The target is a BolA family transcriptional regulator from Alphaproteobacteria, possibly a single domain of the full protein. The site examined here spans a strand near its C-terminus, the neighboring helices and the adjoining loops.

Target sequence: MCDGADIMVSIIKIDNKLRSAFHPDYLEVSDDSLAHKGHLNYKQGTVTHIKIKIKSSSFKDKTKISMHQLIYKTLAEEIKMGLHAISIEADE

Starting antibody Fv: VH: QVQLRESGPGLVKPSQTLSLTCTVSGDSITRGVHDWNWIRQRPGRGLEWIGYINHNGKTYYNPSLRSRIAISLETAKNQLSLRLSSVSAADTAIYYCARDHLVYYDGGDYIYFDFWGQGTLVTVSS VL: DIQMTQSPSSLSASVGDRVTITCRASHNINKDLNWYQQKPGKAPKLLIYAASVLESGVPSRFSGSGSRTDFTLTISSLQPEDFAAYYCQQYINDLATFGQGTRLEIK

Predicted structure:
Amino acid sequence: MCDGADIMVSIIKIDNKLRSAFHPDYLEVSDDSLAHKGHLNYKQGTVTHIKIKIKSSSFKDKTKISMHQLIYKTLAEEIKMGLHAISIEADE
Amino acid sequence: QVQLRESGPGLVKPSQTLSLTCTVSGDSITRGVHDWNWIRQRPGRGLEWIGYINHNGKTYYNPSLRSRIAISLETAKNQLSLRLSSVSAADTAIYYCARDHLVYYDGGDYIYFDFWGQGTLVTVSS
Amino acid sequence: DIQMTQSPSSLSASVGDRVTITCRASHNINKDLNWYQQKPGKAPKLLIYAASVLESGVPSRFSGSGSRTDFTLTISSLQPEDFAAYYCQQYINDLATFGQGTRLEIK
């Protein structure tokens, strides 16, 4: 790698991963890290906290915990890279 | 934005059934990522959780009130309802509906109430 | 089932003071404890989840600590907008329980 930028958590990469995994009817991924500035586990210059708004038939008949675990599994790489918090919201 | 709004009669007579509706906008009550709760606050008292309903219509109730509670979904209107039977003056309270929210944090799953309605006062009086 | 006991029931303090509110659970709840703020005539607002994790946008003067049965909410330098009621709340086995609340008043 030429530098460390490609190993940082990326909103665009997360968005692409979620679209590939769940084929959502709606998806919005937001970097919420700045709202946690000064909080534990905030790191300036990288994505540590995200919000996900997602609508997908892939989640039909799933429990809330099971649905969240599918998303965490999809983002396992990003979690290892420093993504600490994931908040999932359902919007139309 | 997600908004919740309680509605129903402000006055109910003793021994009758209290019926409330919560209208949800900016979110769908049939998605499985949130459960929908009723919480009340009696005068001079703290918050008391009543129960919740999930997207499949399954309910979970506070054991102290369970025999008198029915929570249901009206999916066509994006609403949930609360019925509390055989009311007395002790049921006078502000009634809130609230969405719960599940978050991941550093290996754990945590649940809290992220959106609340404004609350509606129900008085039980003869 | 699980009882949540807050102390004190009420507290008078001045702007700039350090304030500590405690919450005790009757059973081990690990770190599954939330703190809410409620201003008069308003619905509660989440401050802290997982005993110590501040919600998005909450000022860093708020902090939470504790695990198992004993928990503390601290406001390091009280501001005028912090005068409110505060509630701890647990959520285990699909049952939610609130503490009885602590009313923080201006002196």

Residues are numbered sequentially along each chain, and antibody residues are marked heavy or light. All structures and binding changes were computed, not measured, and reflect how a model judged each variant's interface. Each design was compared with the parent sequence, meaning the best one up to that point.

## Design 1: positions 32 and 106

Our calculations indicated that heavy G32I/D106Y strongly favored complex formation. The starting antibody had no reliable docked arrangement, but this variant did. In CDR-H1, heavy I32 lay against target K62, T63, M67 and A90, supplying nonpolar bulk that glycine lacks. In CDR-H3, heavy Y106 rested on target N41 and H84, hydrogen bonding to H84 both backbone to backbone and through a side chain. Either mutation could have driven the gain, and both were kept.

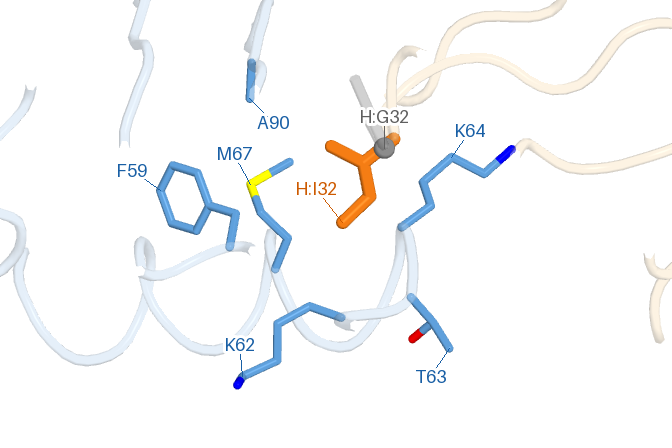
Heavy G32I near target K62, T63, M67 and A90, with the old side chain gray, the new one orange and target residues blue. Dashes in these pictures mark polar contacts in a single prediction; a bond that most other predictions lack is treated as absent in the text.

## Design 2: positions 32 and 106

Heavy I32Y/Y106E was predicted to perform far worse than the parent sequence. The model could no longer place the antibody with confidence. Tyrosine may have been too large for the spot beside target M67, or glutamate a poor substitute for a ring against H84.

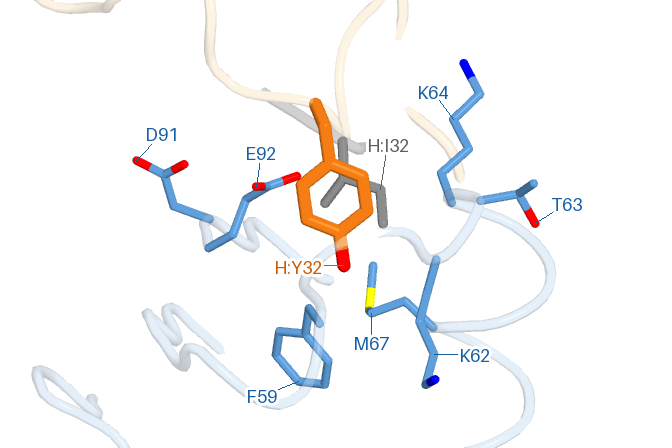
Heavy I32Y among target F59, K62, T63 and M67.

## Design 3: position 105

For heavy Y105A, the prediction was much weaker binding, and no dependable pose emerged. Heavy Y105 had packed only against target A85, which hardly explains so large an effect. The ring may also have supported the shape of CDR-H3.

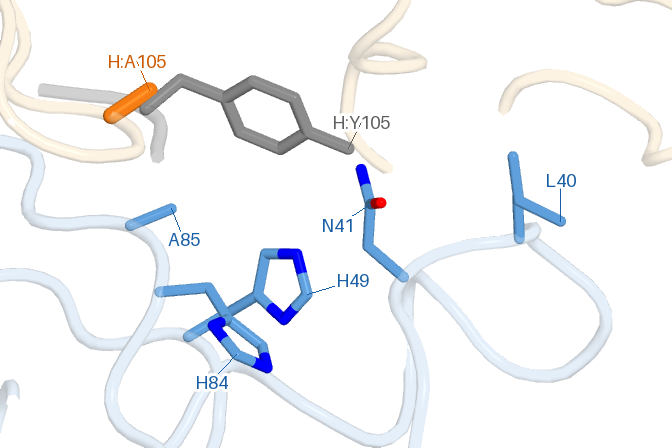
Heavy Y105A near target H49, H84 and A85.

## Design 4: position 31

Our calculations indicated that heavy R31K was neutral toward complex formation. The arginine had grazed target E89, A90 and D91, and lysine grazed only A90 and D91. Heavy V33 also lost its packing on target M67. Keeping a positive charge at a loosely engaged position plausibly changed little, and the parent sequence stood.

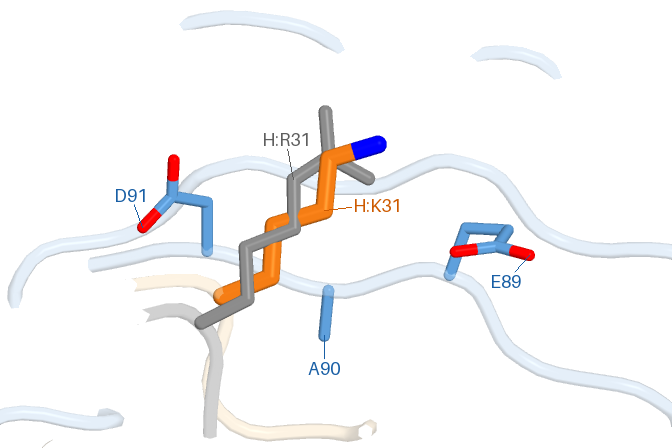
Heavy R31K beside target E89, A90 and D91.

## Design 5: positions 32 and 106

The heavy I32W/Y106T variant fared far worse than the parent sequence in the model, and its docking became uncertain. Tryptophan may have crowded target K62, T63 and M67, while threonine offered less surface to N41 and H84. As in design 2, the two effects could not be separated.

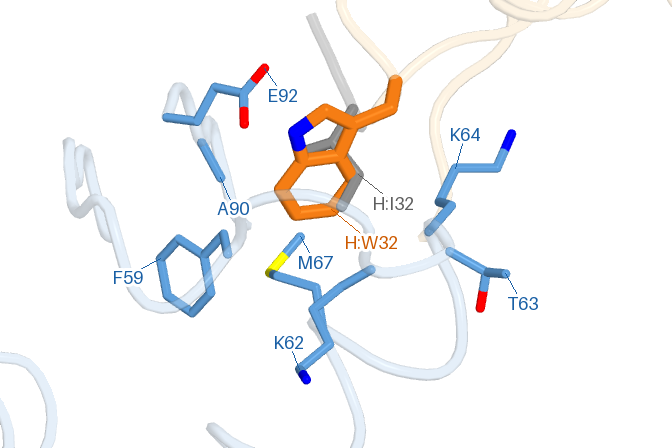
Heavy I32W among target F59, K62, T63, M67 and A90.

## Design 6: positions 102 and 104

Heavy L102Y/Y104W likely meant much poorer binding, with no credible pose. Heavy L102 had leaned on target K64 and H68, with a backbone hydrogen bond to H68. Heavy Y104 had packed against target Y72, I79, H84 and I86 and paired with the I86 backbone. Both mutations added bulk where helix and strand meet, so crowding by either was a possible cause.

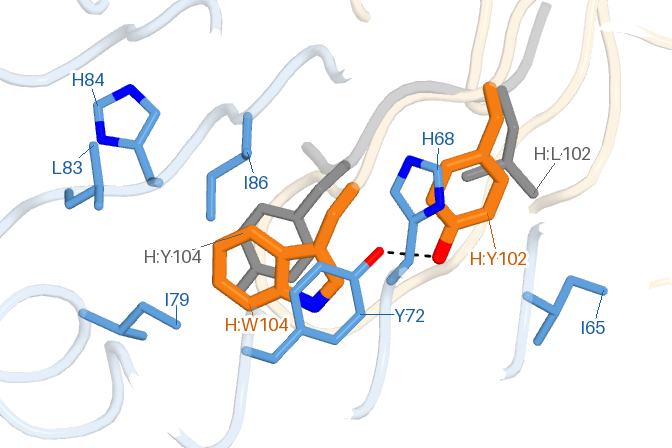
Heavy L102Y/Y104W near target I65, H68, Y72, I79 and I86.

## Design 7: position 32

Our calculations indicated that heavy I32R strongly disfavored complex formation. This mutation alone was enough to leave the pose unresolved. A long, positively charged side chain was probably ill suited to a spot lined by target M67 and A90 and flanked by K62, where isoleucine had packed.

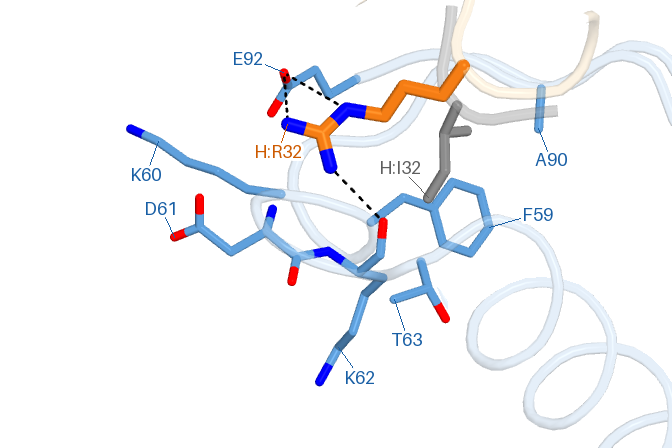
Heavy I32R near target D61, K62, T63 and A90.

## Design 8: heavy 56 and 103, light 94

Heavy N56R/V103Y with light D94N was predicted to outperform the parent sequence. Heavy V103 had packed only on target S87, whereas tyrosine stretched along A85, I86 and S87, covering more of the strand. In CDR-H2, heavy R56 reached the backbone of target D61 with a hydrogen bond, where asparagine had made no lasting contact. Light position 94 had no stable contact before or after. No mutation could be credited alone, and all three were carried forward.

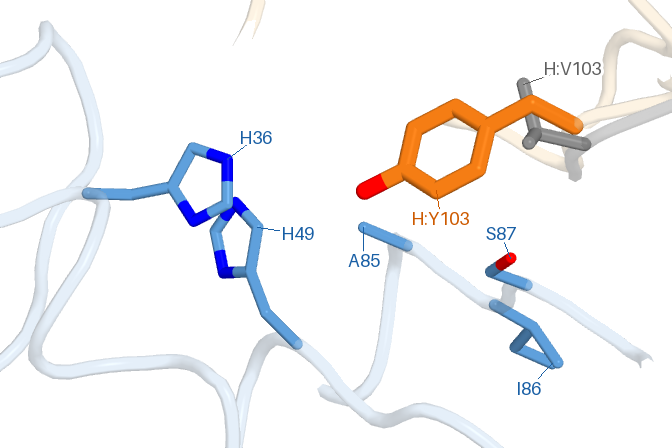
Heavy V103Y beside target H49, A85, I86 and S87.

## Design 9: position 106

For heavy Y106H, the likely result was no change in binding. Histidine preserved the packing and backbone pairing with target H84 but dropped the additional hydrogen bond, suggesting that this bond was dispensable. The parent sequence kept its tyrosine.

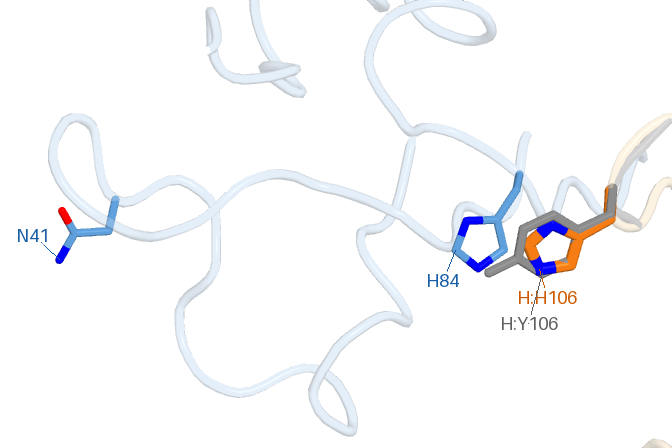
Heavy Y106H next to target N41 and H84.

## Design 10: positions 32, 101 and 103

Our calculations indicated that heavy I32S/H101N/Y103V sharply disfavored complex formation. A pose survived, but the interface was thinner. Heavy S32 gave up the packing around target M67 and only brushed A90 and D91. Heavy N101 skimmed target S87 and I88, losing the histidine's hydrogen bond to S87, and heavy V103 retreated to S87 alone. Heavy H34 also lost its hydrogen bond to target E89. New packing of heavy L102 on target I65 apparently did not compensate.

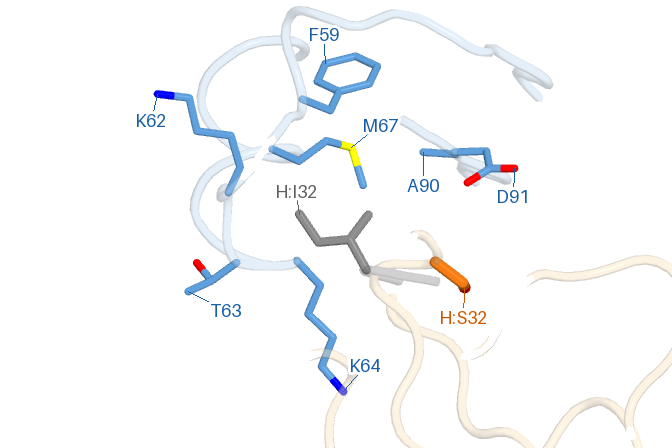
Heavy I32S near target K62, M67, A90 and D91.

## Design 11: positions 31, 32 and 105

Heavy R31Y/I32L/Y105R performed far worse than the parent sequence in the calculations, and yielded no trustworthy pose. It removed the positive charge near target D91, reshaped the side chain against M67 and replaced the ring on A85. Design 3 made the loss of heavy Y105 a reasonable suspect, so leucine at heavy 32 could not be judged separately.

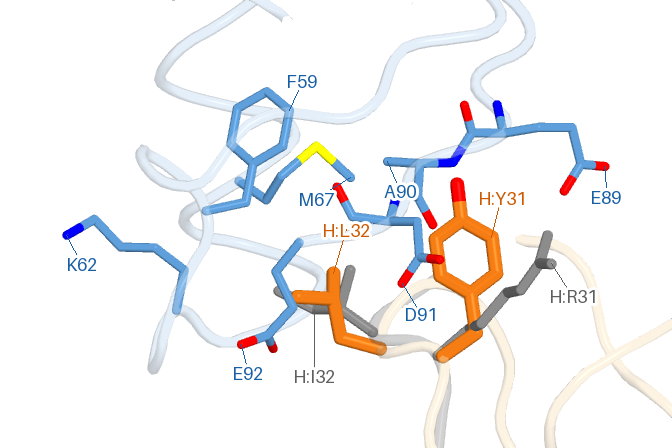
Heavy R31Y/I32L, overlaid on the earlier design's pose, near target K62, M67, A90 and D91.

## Design 12: position 33

For heavy V33S, the prediction was much stronger binding. Valine had packed on target M67, E89 and A90. Serine let go of M67, kept E89 and A90, and added a hydrogen bond to the A90 backbone. A small hydroxyl side chain can satisfy an exposed backbone group on a strand, which probably explained the gain. It came despite the loss of a hydrogen bond between heavy H55 and the target K62 backbone. This variant became the parent sequence.

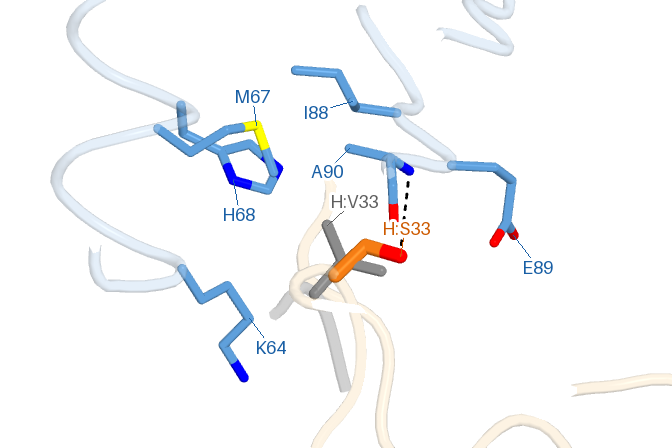
Heavy V33S among target M67, I88, E89 and A90.

## Design 13: position 104

Our calculations indicated that heavy Y104S disfavored complex formation. Serine retained the backbone pairing with target I86 and the packing on Y72 and I86, and it added a hydrogen bond to Y72. However, it no longer reached I79, H84 or A85, and heavy I32 lost contact with target K64. The new bond seemed a poor trade for the surface the ring had buried.

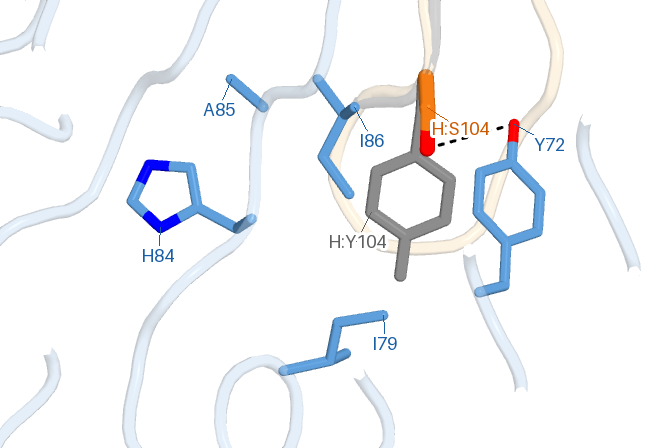
Heavy Y104S among target Y72, I79, H84, A85 and I86.

## Design 14: positions 31, 102 and 109

The heavy R31Y/L102I/D109T variant was modelled as far worse than the parent sequence. Heavy Y31 still packed on target D91, though without a complementary charge, and heavy I102 added target I65 to its contacts with K64 and H68. Heavy T109 lost the aspartate's hydrogen bond and packing with target Y72, only glancing off Q69 and Y72. Elsewhere, heavy D35 gained packing on target K64, and heavy Y104 lost A85. The weakened hold on Y72 was a plausible cause, but was not tested alone.

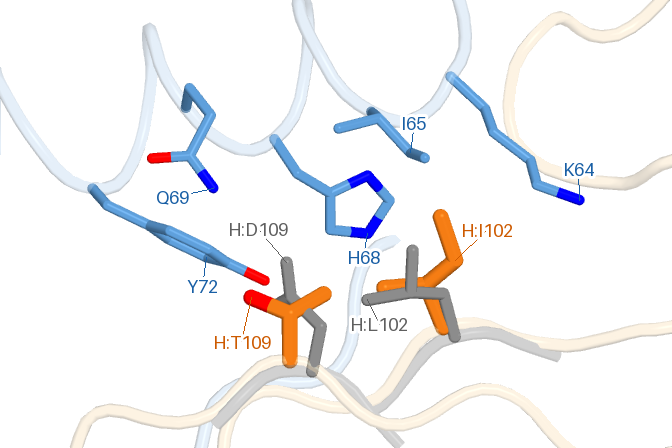
Heavy L102I/D109T along target K64, I65, H68, Q69 and Y72.

## Design 15: position 106

Heavy Y106H, now alongside heavy S33, likely left binding unchanged. Histidine again kept the packing and backbone pairing with target H84. The extra hydrogen bond and the contact with target N41 disappeared, as did the packing of heavy Y104 on A85, at no evident cost. Tyrosine was retained.

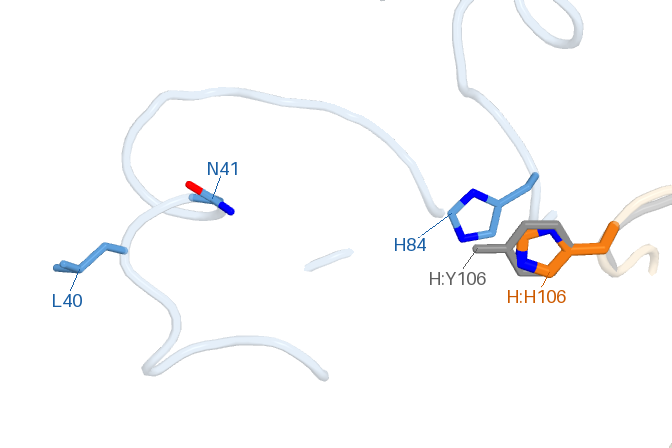
Heavy Y106H near target L40, N41 and H84.

## What the predictions favor

Design 12 was the best overall, carrying heavy G32I/V33S/N56R/V103Y/D106Y and light D94N. Its predicted binding was far better than that of the starting antibody, and its interface was modelled with confidence.

Final sequence: VH: QVQLRESGPGLVKPSQTLSLTCTVSGDSITRISHDWNWIRQRPGRGLEWIGYINHRGKTYYNPSLRSRIAISLETAKNQLSLRLSSVSAADTAIYYCARDHLYYYYGGDYIYFDFWGQGTLVTVSS VL: DIQMTQSPSSLSASVGDRVTITCRASHNINKDLNWYQQKPGKAPKLLIYAASVLESGVPSRFSGSGSRTDFTLTISSLQPEDFAAYYCQQYINNLATFGQGTRLEIK

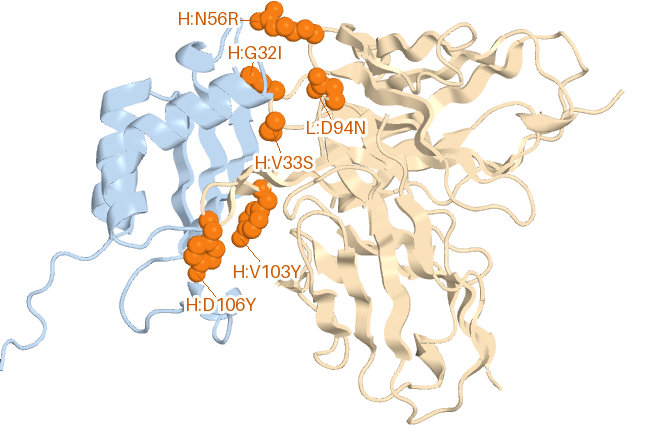
The final complex, with the target pale blue, the antibody pale orange and side chains that differ from the start as orange spheres.

The predictions favored a heavy chain that followed the target strand from H84 to D91 while gripping the adjacent helix. In CDR-H1, that meant a medium-sized hydrophobic residue, isoleucine, at heavy 32 against target M67, and a small hydrogen-bonding serine at heavy 33 for the A90 backbone. Heavy 31 accepted arginine or lysine.

In CDR-H3, the preferred arrangement was an aromatic run from heavy 103 to 106, with heavy 104 and 106 pairing with the backbones of target I86 and H84. Tyrosine outperformed smaller residues at heavy 104 and 105, while histidine served equally well at heavy 106. Heavy L102 covered target K64 and H68.

Polar contacts completed the modelled interface, though none was probed alone. Heavy D35 and D100 formed salt bridges with target K64, and heavy R99 formed one with E89. Heavy H34, H55, H101 and D109 hydrogen bonded to target E89, E92, S87 and Y72, respectively. The heavy R56 bond to target D61 did not persist in the final model.

The clearest things to avoid were arginine at heavy 32, serine at heavy 104 and alanine at heavy 105. Aromatics or serine at heavy 32, larger side chains at heavy 102 and 104, nonaromatic replacements at heavy 106 and threonine at heavy 109 also accompanied poor predictions, but only in combination with other mutations.